# Mutating a nanobody against the head-to-tail stopper

The target is the head-to-tail stopper: MTFPAQFDVQYEKYRAGAKNAHGNAVDAWDPPVPRKVIGWGPPQSSQPEPKLAGHDREVVDIEVMVPPDWTSGHRDRITLPGEGITQQIGGVESTAGNPFGWVPGHIINVRRVDG

The starting nanobody, numbered sequentially along its chain: DVQLVESGGGLVQAGGSLRLSCAASGFTYGLILDYWGRQAPGKGREWVSGITDFGGIKAYASSVKGRFTISRDNAKNTLYLQMNNLKPEDTALYYCVKMIRYRIGYDYESLFIYYWGQGTQVTVSS

Here is the predicted structure of the unmutated complex.
């Protein structure tokens, strides 16, 4: 049981440990590759999210629903049609641990970059 | 609190049609997915159809594809299942399920919570 993954996106895997010509750590990503996602939309919660002074979490701009076999990680980039380049916050949130045993897909949380 | 009440079940002859409704009451923030499931006597739970919150993306079990249509009216907070060309093997207790994303406290960590109703009986006679 899965939803169709009909939307083409561009995916860039983050490469930890990249260095510039001076030997300093820099952010780097692999070249974009096409992948398919189920869809995306505004972040959803069953209650309002409080704003916290000093908390360490980045703000989630978009939730992306991905196929059950999707892999990706923190700081990977996904270019979504109409939303531009986004960057993943945290890991893939699995829907597998539900009382019905149905795995419709998983959720990744992303923020917009250069916004 | 979230309460789900299914309706629209009943006795119908093979080839007939029924429209199931699932009315949600209470606040339903954080909706990710709506589902219809069913359980026939002596059988396990079967996923029938689902619809995403974003974009209204729909999926169907192969046994019902082309005969059943899922839809949602967000203004009425009601999920529907239109069932056409019903067969005796569609006889089951039909129930709706909502999958909700729930953010915990001051952290942006989330969990998924599932709500489901008591179900509505559909009986298809030959």
């Amino acid at each position: 049981m899965t939803f169709p993954a009909q939307f083409d996106v561009q995916y860039e895997k983050y490469r930890a440990g990249a260095k510039n010509a001076h030997g300093n750590a820099v952010d780097a990503w692999d070249p974009p590759v096409p992948r398919k996602v189920i869809g995306w939309g505004p972040p959803q919660s069953s209650q309002p999210e409080p704003k916290l002074a000093g908390h360490d979490r980045e703000v989630v701009d978009i939730e992306v629903m991905v196929p059950p076999d999707w892999t990706s990680g923190h700081r990977d980039r996904i270019t979504l049609p109409g939303e531009g380049i986004t960057q993943q916050i945290g890991g893939v949130e699995s829907t597998a641990g539900n009382p019905f045993g149905w795995v419709p897909g998983h959720i990744i949380n992303v923020r917009r970059v250069d916004g | 609190d979230v309460q789900l009440v299914e309706s629209g079940g009943g006795l119908v002859q093979a080839g007939g049609s029924l429209r199931l409704s699932c009315a949600a009451s209470g606040f339903t923030y954080g909706l990710i997915l709506d589902y219809w499931g069913r359980q026939a006597p002596g059988k396990g739970r079967e996923w029938v159809s689902g619809i995403t919150d974003f974009g209204g993306i729909k999926a169907y079990a192969s046994s019902v594809k082309g005969r059943f249509t899922i839809s949602r009216d967000n203004a009425k907070n009601t999920l529907y299942l239109q069932m056409n060309n019903l067969k005796p093997e569609d006889t089951a207790l039909y129930y709706c399920v909502k999958m909700i994303r729930y953010r915990i406290g001051y952290d942006y960590e989330s969990l998924f919570i599932y709500y489901w109703g008591q179900g509505t009986q559909v009986t298809v006679s030959s």

Every structure and binding outcome here is predicted by computation, and none is measured.

## Round 1: Arg101 to Glu

Taken on its own, Arg101 to Glu in the binder's CDR3 is predicted to favor binding. Arginine forms salt bridges with target Glu63 and Glu93. Glutamate instead pairs with target Lys51 and hydrogen-bonds to the backbone of target Gln44 and Ser45, while binder Gly30 and Ser110 also gain hydrogen bonds. These gains seem to outweigh the cost of placing a negative charge near the target's glutamates. This design becomes the reference, the best so far and the base for further mutations.

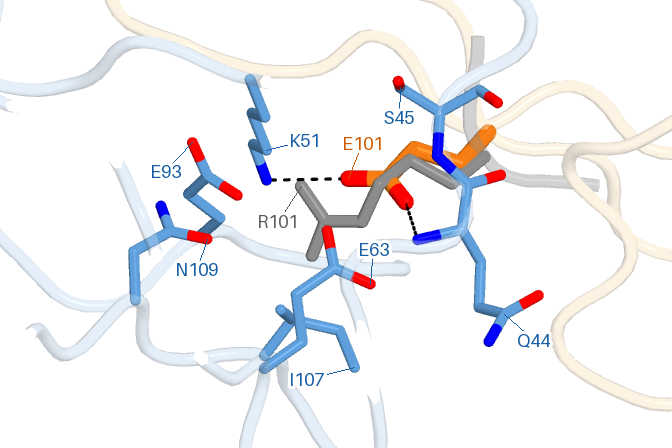
Arg101 to Glu, with the old side chain in gray, the new one in orange, and target residues including Lys51, Glu63 and Glu93 in blue. In every panel, a dashed line is a polar contact in that particular model; the text follows the consensus of the predictions, so the two can differ.

## Round 2: Ile32 to Val

Relative to the reference, Ile32 to Val in CDR1 yields a binder predicted to be equivalent. Both side chains rest against target Gln44, so isoleucine's extra carbon appears dispensable. The reference keeps Ile32.

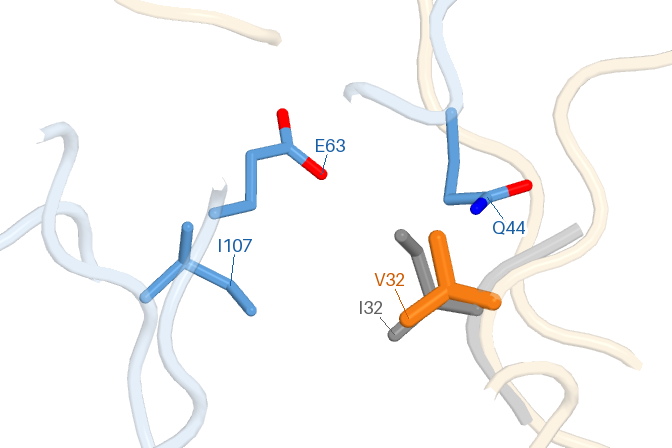
Ile32 to Val, with target Gln44, Glu63 and Ile107.

## Round 3: Gly30 to Thr and Glu101 to Gln

The Gly30 to Thr and Glu101 to Gln mutations together compromise predicted affinity. In CDR1, Thr30 still hydrogen-bonds to the backbone of target Gln44, but neighboring binder Tyr29 loses target Ser46 and Gln47. Gln101 hydrogen-bonds to target Lys51 and Glu93, giving up the salt bridge and the backbone bonds. Either mutation could be responsible, and neither is kept.

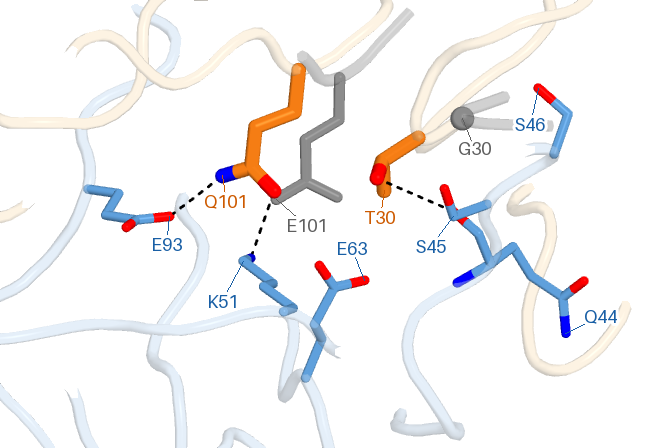
Gly30 to Thr and Glu101 to Gln, with target Gln44, Ser46, Lys51 and Glu93.

## Round 4: Leu33 to Phe and Tyr108 to His

I'd call Leu33 to Phe with Tyr108 to His neutral for predicted binding. In CDR1, Phe33 keeps target Phe3 and Pro104 and adds Met65 and Trp102. In CDR3, His108 trades target Arg57 for Glu49, Leu52 and the Pro50 backbone. Binder Phe112 meanwhile loses target Thr95. New contacts need not add up to a gain, and the reference stands.

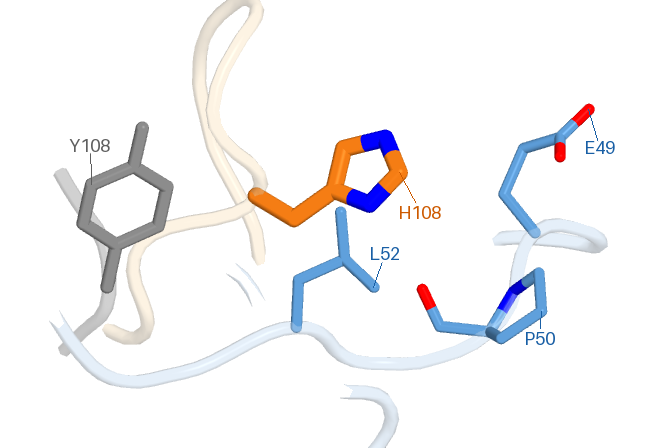
Tyr108 to His, with the old binder laid onto the new pose beside target Glu49, Pro50 and Leu52.

## Round 5: Phe54 to Glu and Phe112 to Trp

Carrying Phe54 to Glu and Phe112 to Trp, the binder is predicted to bind worse than the reference. Phe54 in CDR2 lies against target Ile38, Gly39, Trp40 and Met65, a largely nonpolar patch that glutamate hardly reaches. Trp112 in CDR3 keeps target Thr95 and Ile107 and hydrogen-bonds to target Glu93. Lost packing at position 54 is the likelier cause, though the pair cannot be separated. Both are dropped.

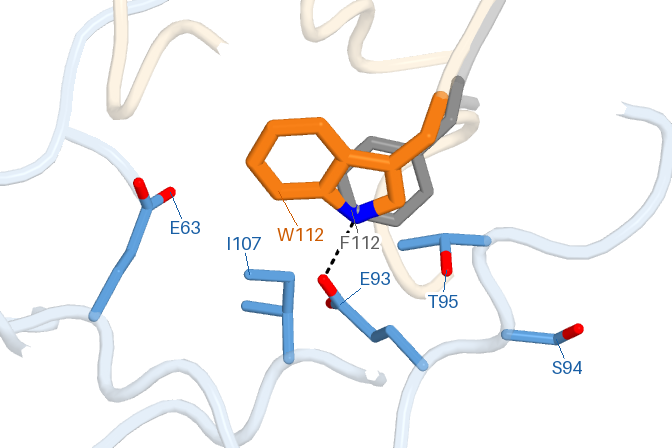
Phe112 to Trp, with target Glu63, Glu93, Thr95 and Ile107.

## Round 6: Ala59 to Gly and Arg103 to Gln

Taken together, Ala59 to Gly and Arg103 to Gln appear binding-neutral in the model. Removing the Ala59 methyl from CDR2 loosens contact with target Phe3. In CDR3, Gln103 exchanges a salt bridge with target Glu49 for contact with target Lys51 and a hydrogen bond to the Leu52 backbone. Gains and losses may cancel, and neither mutation is kept.

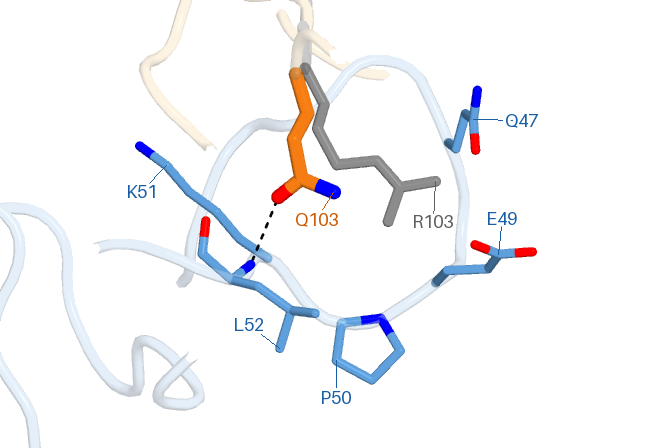
Arg103 to Gln, with target Glu49, Lys51 and Leu52.

## Round 7: Arg103 to Tyr and Tyr114 to Asp

Relative to the reference, Arg103 to Tyr and Tyr114 to Asp, both in CDR3, make a better predicted binder. Tyr103 gives up the salt bridge with target Glu49, lies against target Ser45 and Lys51, and hydrogen-bonds with target Gln47 and the Pro50 backbone. The smaller Asp114 keeps target Asn98 and Pro99 but loses Gly97 and a hydrogen bond to the Thr95 backbone.

The fit of Tyr103 along this target loop may explain the gain, but neither mutation is tested alone. Both enter the reference.

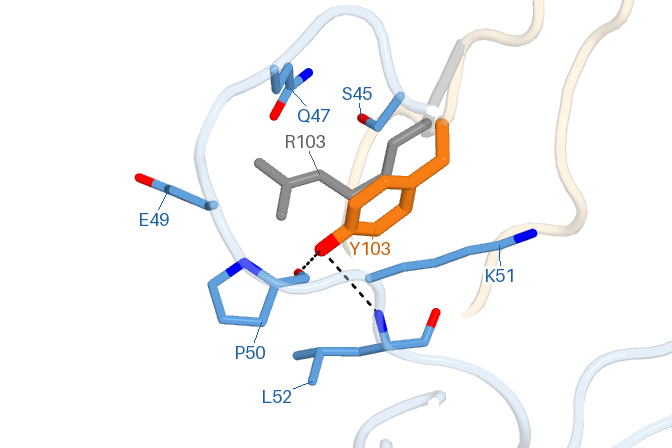
Arg103 to Tyr, with target Ser45, Gln47, Glu49, Pro50 and Lys51.

## Round 8: Glu109 to Tyr

The Glu109 to Tyr mutation spares predicted affinity. Either side chain at this CDR3 position only grazes target Glu93, and binder Ser110 loses its hydrogen bond to that residue without evident cost. Glu109 stays.

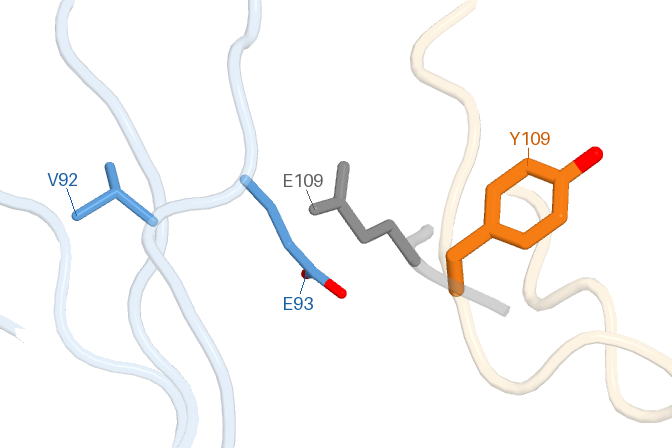
Glu109 to Tyr, with target Val92 and Glu93.

## Round 9: Tyr108 to Arg

I'd call Tyr108 to Arg neutral for modelled binding. Tyrosine now just brushes target Leu52 and Glu93, and arginine skims that glutamate without forming a salt bridge. The reference is unchanged.

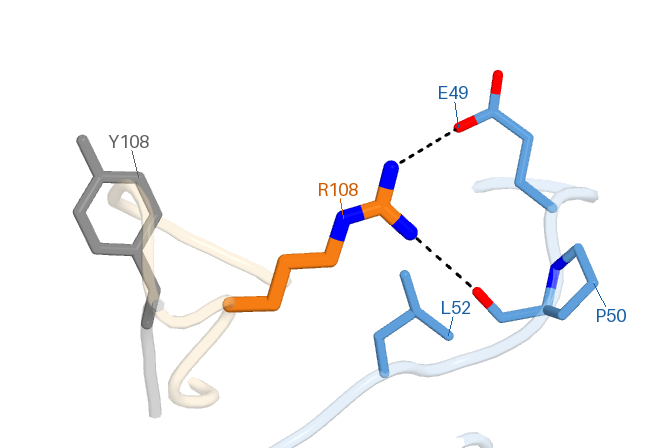
Tyr108 to Arg, with target Glu49, Pro50 and Leu52.

## Round 10: Leu31 to Arg and Tyr102 to Lys

Carrying Leu31 to Arg and Tyr102 to Lys, the binder is expected to bind like the reference. Position 31 in CDR1 scarcely meets target Gln44 either way. In CDR3, lysine loses the tyrosine's contact with target Ser46, which apparently contributes little. Neither is adopted.

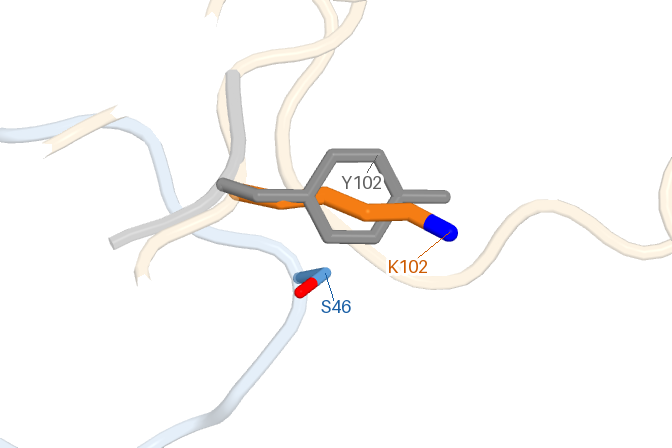
Tyr102 to Lys, with target Ser46.

## Round 11: Ile104 to Leu

On its own, Ile104 to Leu in CDR3 is predicted to be binding-neutral. Isoleucine makes a glancing contact with target Gln47 and leucine makes no lasting one, so there seems little to lose. Ile104 remains.

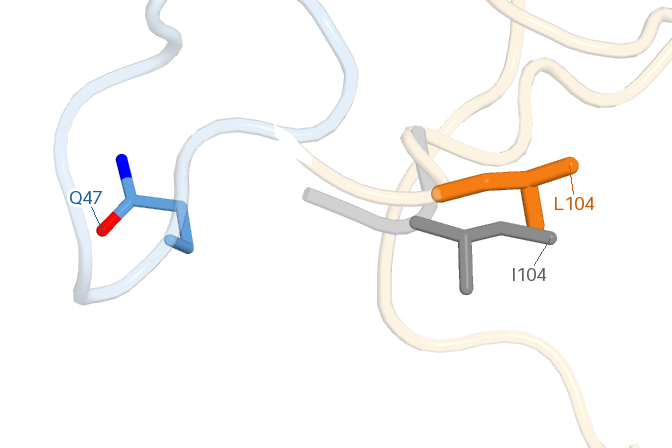
Ile104 to Leu, with target Gln47.

## Round 12: Asp53 to Thr and Gly55 to His

Relative to the reference, Asp53 to Thr and Gly55 to His in CDR2 are predicted to make a better binder. Position 53 stays at the fringe of target Gln44. Where glycine has no stable contact, His55 settles against target Phe7, Gly39 and Trp40 and hydrogen-bonds to the Trp40 backbone. Binder Thr52 also gains target Met65.

Filling unused space plausibly helps, although removing the Asp53 charge could also matter. Both mutations join the reference.

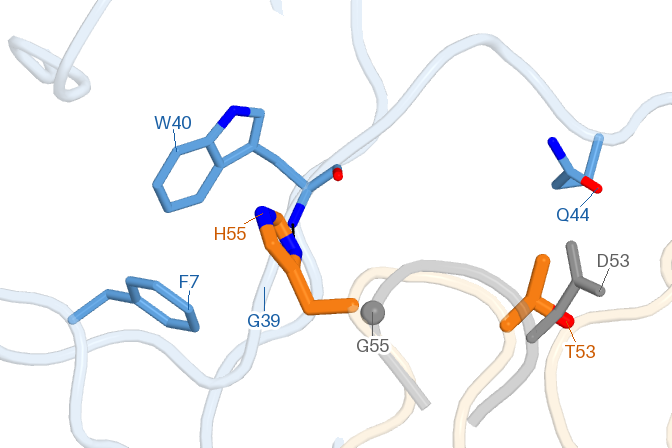
Asp53 to Thr and Gly55 to His, with target Phe7, Gly39, Trp40 and Gln44.

## Round 13: Tyr108 to Arg and Leu111 to Ile

The Tyr108 to Arg and Leu111 to Ile mutations leave predicted affinity about the same. Neither CDR3 position holds a contact with the target before or after, which probably explains the result. Neither is carried forward.

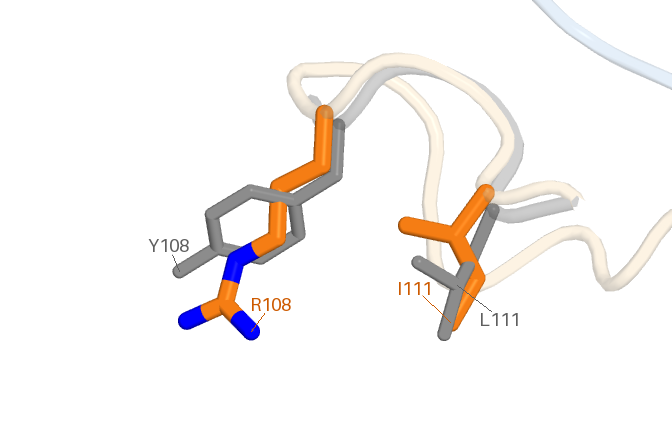
Tyr108 to Arg and Leu111 to Ile, with no target residue close enough to draw.

## Round 14: Tyr106 to Asp and Tyr108 to Arg

I'd call Tyr106 to Asp with Tyr108 to Arg neutral for computed binding. Tyr106 in CDR3 leans on target Leu52 and Arg57, whereas aspartate hardly reaches that arginine despite its complementary charge. Position 108 stays unengaged. The lost packing appears expendable, and the reference stands.

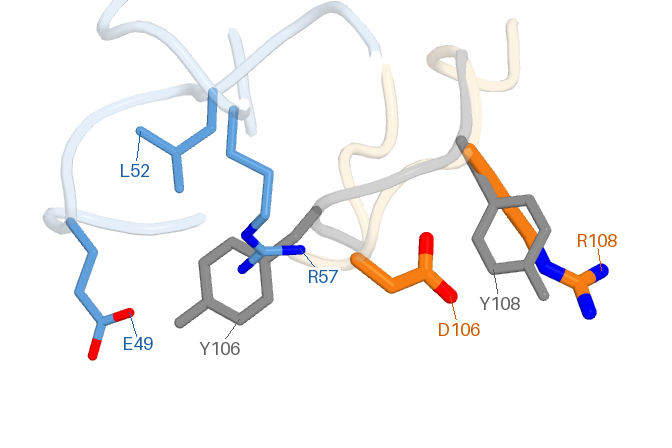
Tyr106 to Asp and Tyr108 to Arg, with target Glu49, Leu52 and Arg57.

## Round 15: His55 to Gln

Carrying His55 to Gln, the binder is predicted to bind like the reference. Glutamine no longer packs against target Trp40, but keeps the hydrogen bond to its backbone and the contacts with target Phe7 and Gly39. This suggests that the ring itself is unnecessary. His55 stays.

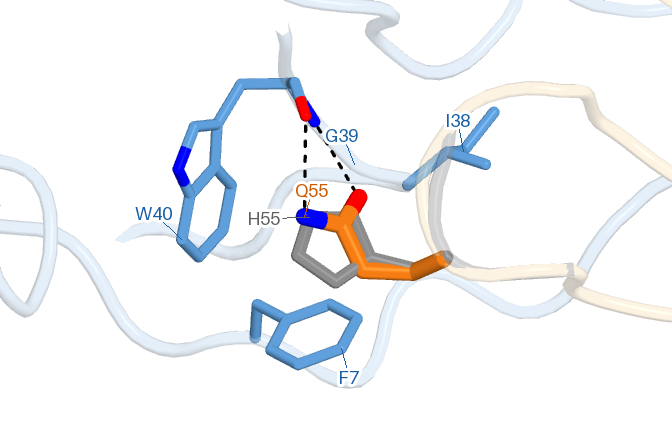
His55 to Gln, with target Phe7, Ile38, Gly39 and Trp40.

## Round 16: Ile57 to Val and Tyr108 to Arg

Taken together, Ile57 to Val and Tyr108 to Arg appear binding-neutral in the prediction. In CDR2, valine preserves isoleucine's contacts with target Phe3, Pro4 and Ile38, so a smaller residue with the same branching seems sufficient. Arg108 only skirts target Ala53, Gly54, His55 and Glu93. Neither is kept.

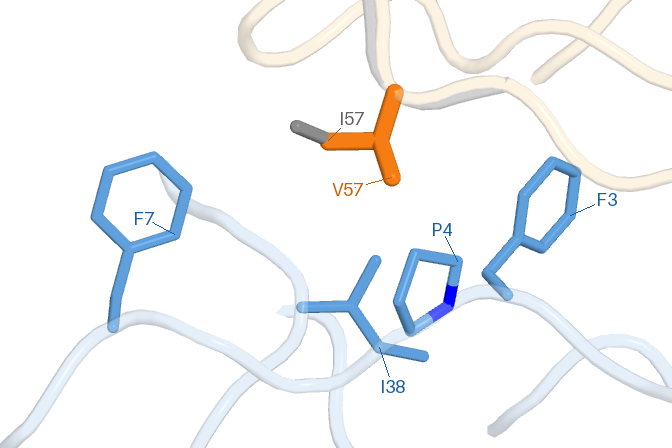
Ile57 to Val, with target Phe3, Pro4, Phe7 and Ile38.

## Round 17: Tyr108 to Arg

Relative to the current reference, Tyr108 to Arg alone gives an equivalent predicted binder. Neither side chain engages the target consistently, in keeping with a peripheral position. Tyr108 remains.

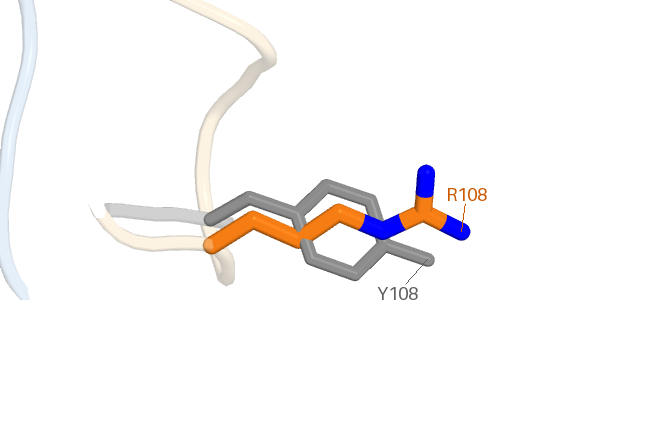
Tyr108 to Arg, with no target residue near enough to show.

## Round 18: Gly50 to Leu and Ile57 to Leu

The Gly50 to Leu and Ile57 to Leu mutations in CDR2 severely compromise predicted affinity. Leu50 presses against target Phe3 and Trp102, which glycine only brushes. Leu57 keeps target Ile38 but trades Phe3 and Pro4 for Phe7. Elsewhere, binder Gly30 and Arg45 lose hydrogen bonds to the target backbone, and binder Thr52 loses target Met65.

Such scattered losses suggest that bulk at position 50, altered branching at 57, or both disturb how the binder sits. Both are discarded.

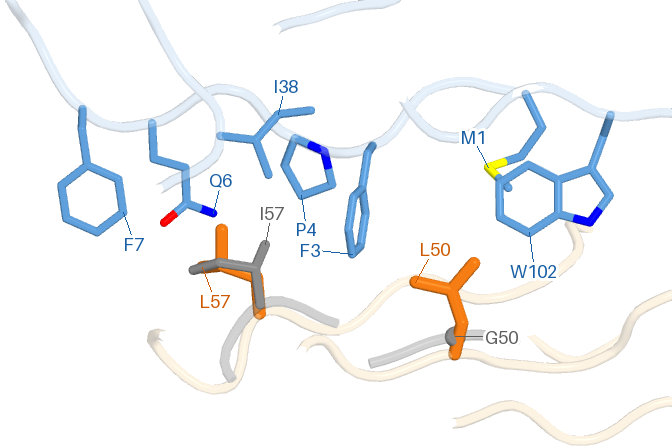
Gly50 to Leu and Ile57 to Leu, with target Phe3, Pro4, Phe7, Ile38 and Trp102.

## The final design

The best design is the reference from round 12, predicted to bind far better than the start, with a confidently modelled interface. It carries Asp53 to Thr, Gly55 to His, Arg101 to Glu, Arg103 to Tyr and Tyr114 to Asp.

Its sequence is: DVQLVESGGGLVQAGGSLRLSCAASGFTYGLILDYWGRQAPGKGREWVSGITTFHGIKAYASSVKGRFTISRDNAKNTLYLQMNNLKPEDTALYYCVKMIEYYIGYDYESLFIDYWGQGTQVTVSS

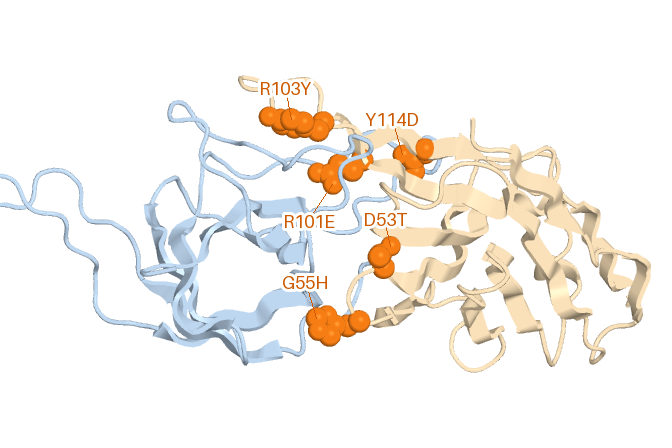
The whole final complex, with the target in pale blue, the binder in pale orange, and side chains that differ from the start as orange spheres.

## What this target wants from a binder

The predictions favor a nonpolar face against target Phe3, Phe100 and Trp102. Binder Leu33, Tyr35, Trp47, Tyr95, Val97 and Trp116 supply much of it, though of these only Leu33 is varied. In CDR2, the favored combination is an aromatic Phe54, a hydrogen-bonding His or Gln at 55 alongside Thr53, and a beta-branched Ile or Val at 57.

In CDR3, the predictions favor side chains that engage target Lys51 and the backbone of its loop: Glu at binder position 101, and Tyr at 103, whose benefit is seen only together with Asp114. Binder Phe112 covers target Thr95 and Ile107. The substitutions tried at binder positions 31, 32, 102, 104, 106, 108, 109 and 111 make little predicted difference.

The combinations to avoid are Gln101 with Thr30, Glu54 with Trp112 and, above all, Leu50 with Leu57. Since each comes as a pair, the cautious reading is to keep binder position 101 acidic, 54 aromatic, 50 small and 57 beta-branched.